Q: A tyrosine on a helix is the lone aromatic residue at this site on HxsD, a His-Xaa-Ser system protein from an unclassified Thiomonas. The binder is a nanobody, numbered sequentially along its chain.

Target: MQMLTLSFDAKLYEAESIQKAAYRFIDRLAAQIALVNSQIICELRSDKPLSQDQADRLRQDFNKEVLDQQLRLRIKRETEQERNLILSLAFSRTEFQSLE

Starting nanobody: QVQLQESGGGLVQAGGSLRVSCAASGRTSSIKAMAWFRQAPGKEREFLAAMFSRNLIIYGDSVRGRFTISRDYAKNSVDLQLDGLRPEDTAVYYCAASNDPDADPFNEDELYWGQGTQVTVSS

How do they meet?

A: The binder's CDR2 pairs backbone to backbone with the target strand running from Ala31 to Leu35, and rests against the helix bearing that tyrosine, Tyr23. Structures and outcomes here are all computed: a prediction model's score decides each verdict, with no assay behind it.

Q: The first trial is Ala33Tyr/Phe52Leu, in CDR1 and CDR2. How does it compare with the start?

A: It is far inferior by the score. The binder's Ala33 only grazes target Ile86, while its Phe52 lies against target Gln19, Asn84 and Leu87. The variant has no reliable pose, so added bulk and the lost ring are both possible culprits.

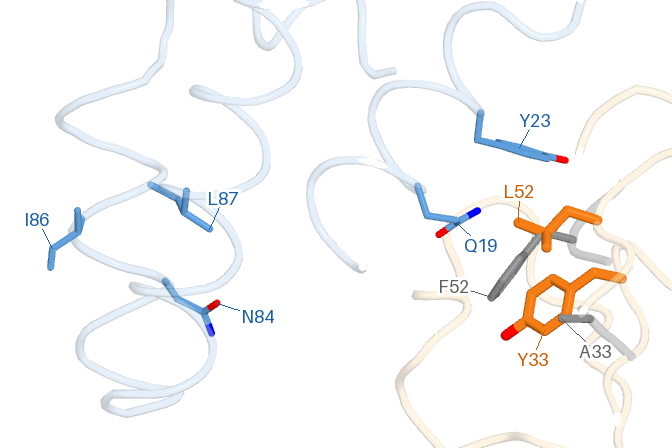
Ala33Tyr/Phe52Leu near target Gln19, Asn84, Ile86 and Leu87, with old side chains gray, new ones orange and target residues blue. The close-ups each come from a single predicted structure, whose polar contacts are dashed; the text goes by what most predictions agree on, which may be fewer bonds.

Q: What about Asn55Arg, in CDR2?

A: It is predicted to be very helpful and becomes the current lead. Asparagine hydrogen-bonds to the backbone of target Ile26. Arginine keeps that bond, adds one to target Leu29's backbone and forms a salt bridge with target Asp47. A long, positive side chain seems to suit this cluster of carbonyls and an acid, though the overall pose also changes.

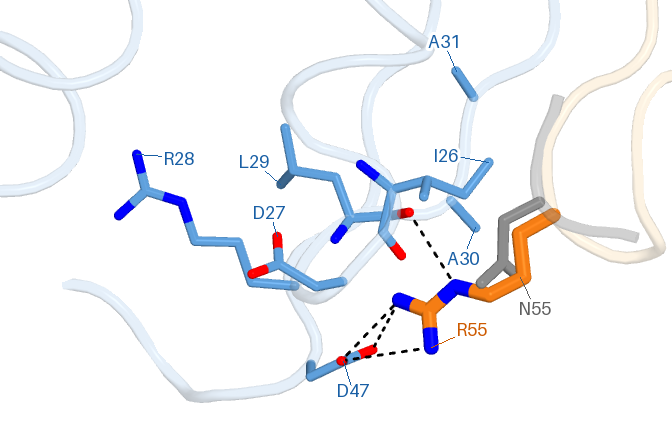
Asn55Arg with target Ile26, Leu29, Ala30 and Asp47.

Q: And Ile57Thr/Asp104Asn, in CDR2 and CDR3?

A: The pair is superior by the score and joins the current lead. Binder position 57 keeps its backbone bonds to target Ala31 and Ile33. The binder's Asp104 sits near a like charge, target Glu16, whereas neutral asparagine hydrogen-bonds to it and packs against it. Relieved repulsion is a plausible reason, but the pose shifts and neither edit is tested alone.

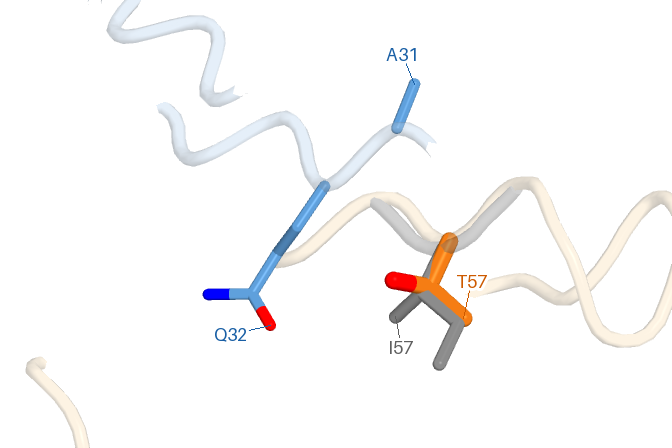
Ile57Thr beside target Ala31 and Gln32.

Q: How does Pro101His/Asn104His, both in CDR3, fare?

A: It is predicted to be harmless but no gain, so the current lead stays. The binder's His101 reaches target Tyr23, where proline has no steady contact, and its His104 preserves the hydrogen bond to target Glu16. Binder Asp102 trades a backbone bond for salt bridges with target Lys20 and Lys76. Extra contacts need not add up to a better design.

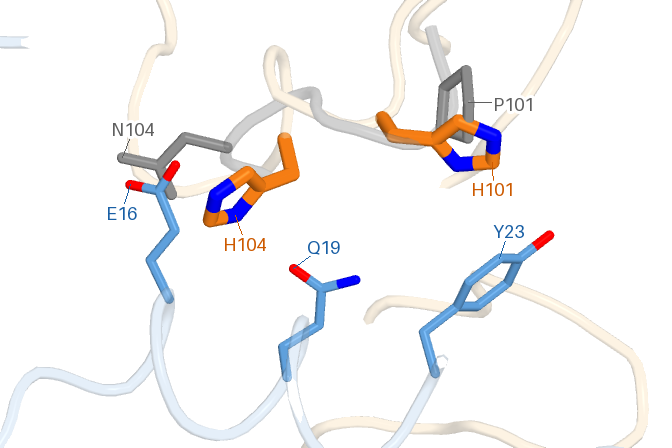
Pro101His/Asn104His with target Glu16, Gln19 and Tyr23.

Q: What does Pro105Val do in the same loop?

A: The edit is predicted to be helpful and is carried forward. Proline merely brushes target Gln19; valine packs against it and makes a backbone hydrogen bond, as does binder Ala103 now. Replacing proline frees a backbone NH and loosens the chain, which may let the loop settle against the helix.

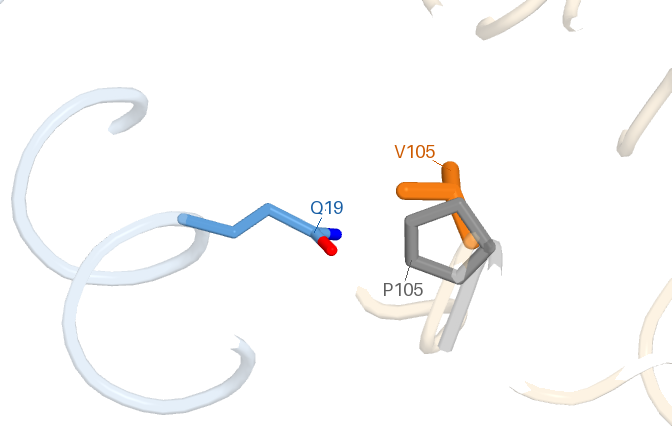
Pro105Val beside target Gln19.

Q: Back in CDR2, what comes of Phe52Val/Tyr59Leu?

A: By the score it is about level with the current lead, and is not kept. The binder's Phe52 now lies on target Gln19 and Tyr23, and valine retains only Tyr23. Binder Leu59, like tyrosine, covers target Gln32 and pairs with the strand. Contacts elsewhere come and go, perhaps balancing out.

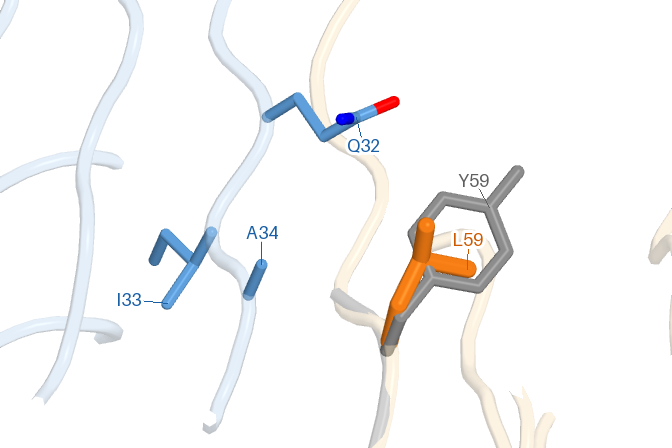
Tyr59Leu with target Gln32, Ile33 and Ala34.

Q: And Leu56Trp/Ile58Gln?

A: This pair is predicted to be very harmful. The binder's Leu56 nestles among target Ala22, Tyr23, Ala31 and Ile33, and its Ile58 meets target Gln19 and Ile33. No dependable pose emerges for the variant. Tryptophan may overfill this largely hydrophobic groove between helix and strand, or glutamine may be too polar for it.

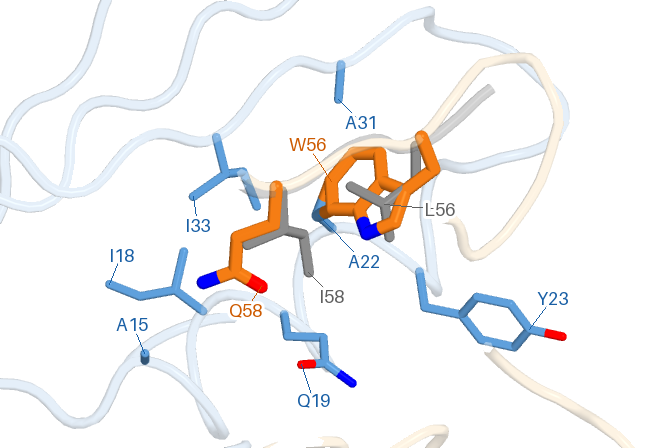
Leu56Trp/Ile58Gln with target Gln19, Ala22, Tyr23, Ala31 and Ile33.

Q: How about Ala103Ile/Val105Ala, in CDR3?

A: It comes out inferior by the score. Both binder positions keep their backbone bonds to target Gln19, but Ala105 lacks valine's packing there, and Ile103 adds none. The lost packing could explain the drop, although a cost from isoleucine cannot be excluded.

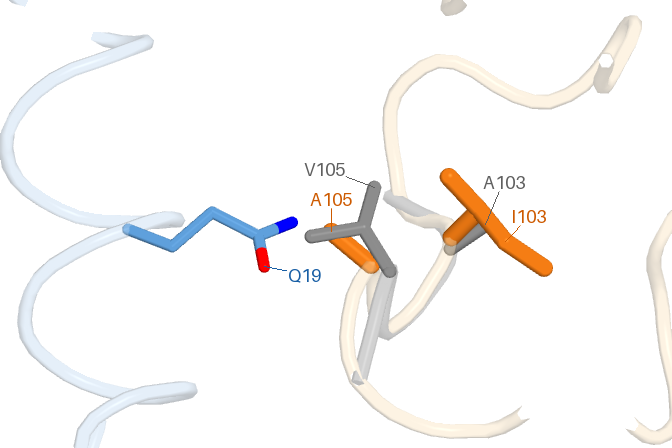
Ala103Ile/Val105Ala beside target Gln19.

Q: What happens with Leu56Ile?

A: The swap is predicted to be harmful. Isoleucine still touches Ala22 and Tyr23 on the target's helix but loses Ala31 and Ile33 on its strand, and binder Val105 comes away from target Gln19. The two side chains are the same size, so shape probably matters: branching nearer the backbone seems to keep isoleucine from spanning the groove.

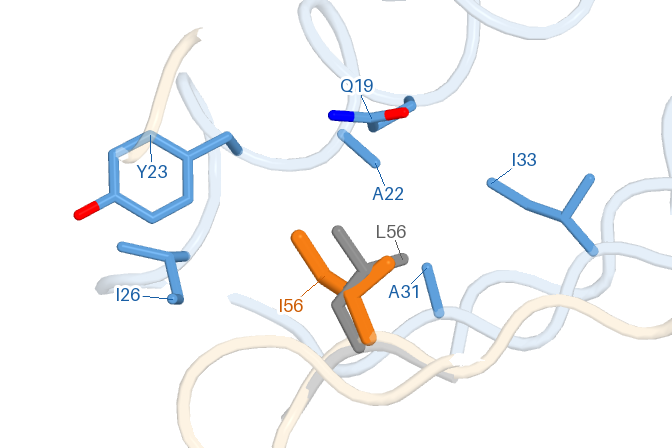
Leu56Ile with target Ala22, Tyr23, Ala31 and Ile33.

Q: And Pro101Gln?

A: The score is essentially unchanged, and proline stays. In the current lead, binder Pro101 already rests on target Tyr23; glutamine does likewise and adds a hydrogen bond. That bond may only replace one with water, and the position appears tolerant.

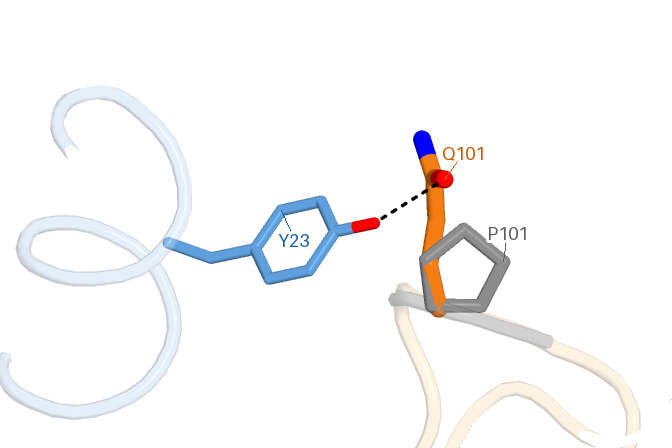
Pro101Gln beside target Tyr23.

Q: What is the verdict on Asn104Arg?

A: It is inferior to the current lead by the score. Arginine lies against target Glu16 but forms no salt bridge, loses asparagine's hydrogen bond and brings its charge close to target Lys76. With both an acid and a base nearby, this spot seems to prefer a neutral hydrogen-bonding group, consistent with the histidine variant.

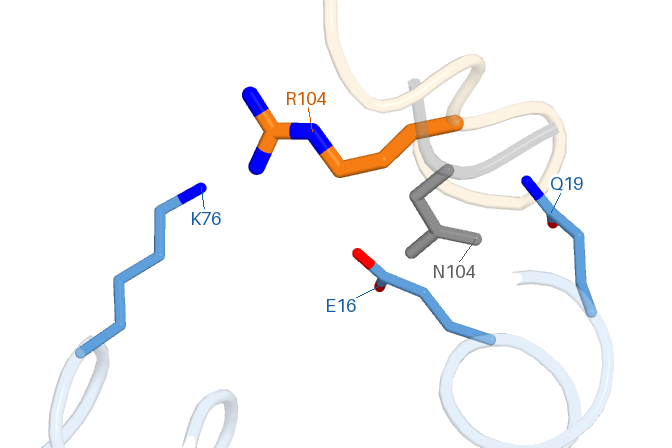
Asn104Arg with target Glu16, Gln19 and Lys76.

Q: What about Leu56Arg?

A: That is predicted to be severely harmful. Leucine's contacts with target Ala22, Tyr23, Ala31 and Ile33 give way to a complex with no trustworthy pose. A long, charged side chain is presumably hard to bury in that groove, even though arginine suits the binder position next door.

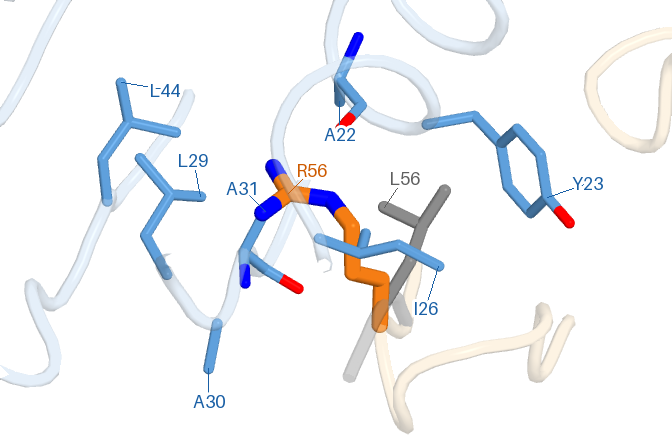
Leu56Arg, laid onto the earlier design's pose, with target Ala22, Tyr23, Ile26 and Ala31.

Q: How does Tyr59Leu do by itself?

A: Alone, it is inferior by the score. Leucine keeps the contact with target Gln32 and the backbone bonds to target Ile33 and Leu35. Farther off, binder Arg64 loses its hydrogen bond to target Asn37, and binder Val105 leaves target Gln19. The local contacts explain neither the drop nor why the same edit is tolerated alongside Phe52Val.

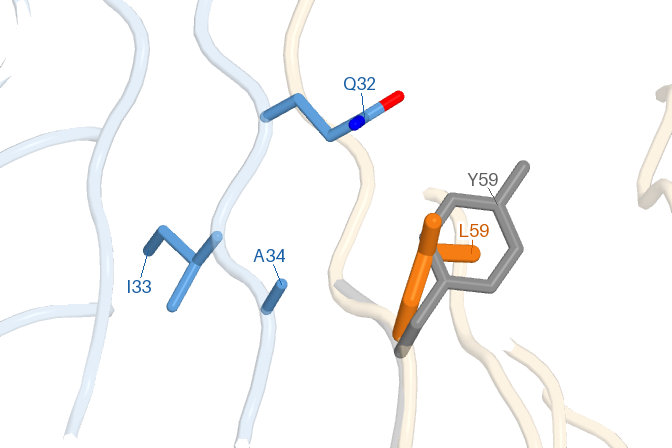
Tyr59Leu beside target Gln32, Ile33 and Ala34.

Q: And Val105Tyr, in CDR3?

A: It is predicted to do great harm. Valine's packing and backbone bond with target Gln19 dwindle to a glancing touch, and binder Leu56 loses target Ile33. The ring is probably too large to let the loop lie close to the helix.

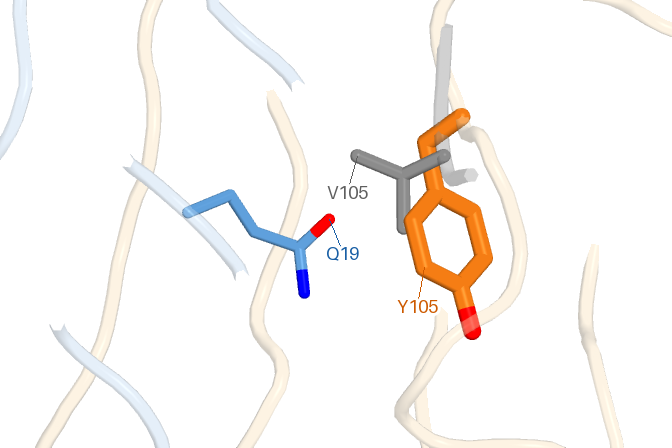
Val105Tyr beside target Gln19.

Q: What follows from Phe52Tyr/Arg55Lys?

A: The score rates the pair inferior. Binder Tyr52 adds a hydrogen bond to target Gln19, while binder Val105 loses its hold on that residue. Binder Lys55 keeps the salt bridge to target Asp47 and the bond to target Ile26's backbone, but lets go of target Leu29. Arginine's broader head may bridge these sites better, though either edit could be responsible.

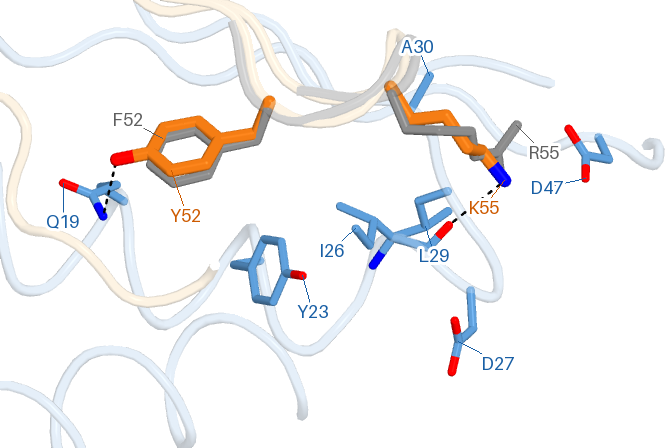
Phe52Tyr/Arg55Lys with target Gln19, Tyr23, Ile26, Leu29 and Asp47.

Q: And Tyr59Trp?

A: By the score it is far inferior. The strand pairing survives, but tryptophan gives up tyrosine's packing on target Gln32, and binder Arg64 loses its bond to target Asn37. The larger ring may sit poorly along the strand, so backbone pairing alone seems insufficient.

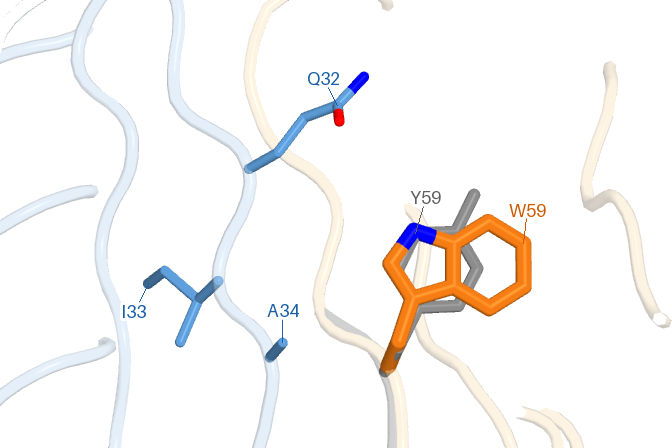
Tyr59Trp with target Gln32, Ile33 and Ala34.

Q: Which design is best overall?

A: The one carrying Asn55Arg/Ile57Thr/Asp104Asn/Pro105Val. It is far superior to the start by the score, with a confidently predicted interface.

Its sequence: QVQLQESGGGLVQAGGSLRVSCAASGRTSSIKAMAWFRQAPGKEREFLAAMFSRRLTIYGDSVRGRFTISRDYAKNSVDLQLDGLRPEDTAVYYCAASNDPDANVFNEDELYWGQGTQVTVSS

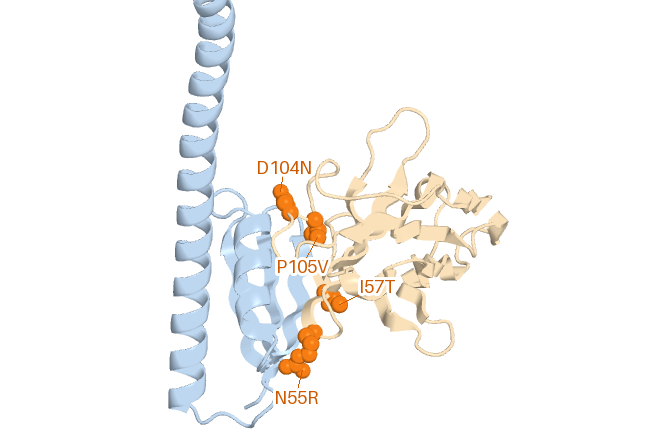
The whole final complex, target pale blue and binder pale orange, with side chains that differ from the start as orange spheres.

Q: So what does this target want from a binder?

A: The predictions favor a CDR2 that pairs with the target's Ala31 to Leu35 strand through binder positions 55, 57 and 59. Among its side chains, they favor Arg55 reaching the target's backbone carbonyls and Asp47, Leu56 spanning the hydrophobic groove with Ile58 nearby, and Tyr59 over target Gln32.

In the binder's CDR3, they favor a neutral hydrogen-bonding residue at 104, facing target Glu16, and a compact valine at 105, against target Gln19. Position 101 is forgiving, and extra contacts there with target Tyr23 bring no evident gain.

They argue against charge at binder position 56 or 104, isoleucine at 56, proline or a large ring at 105, and tryptophan at 59.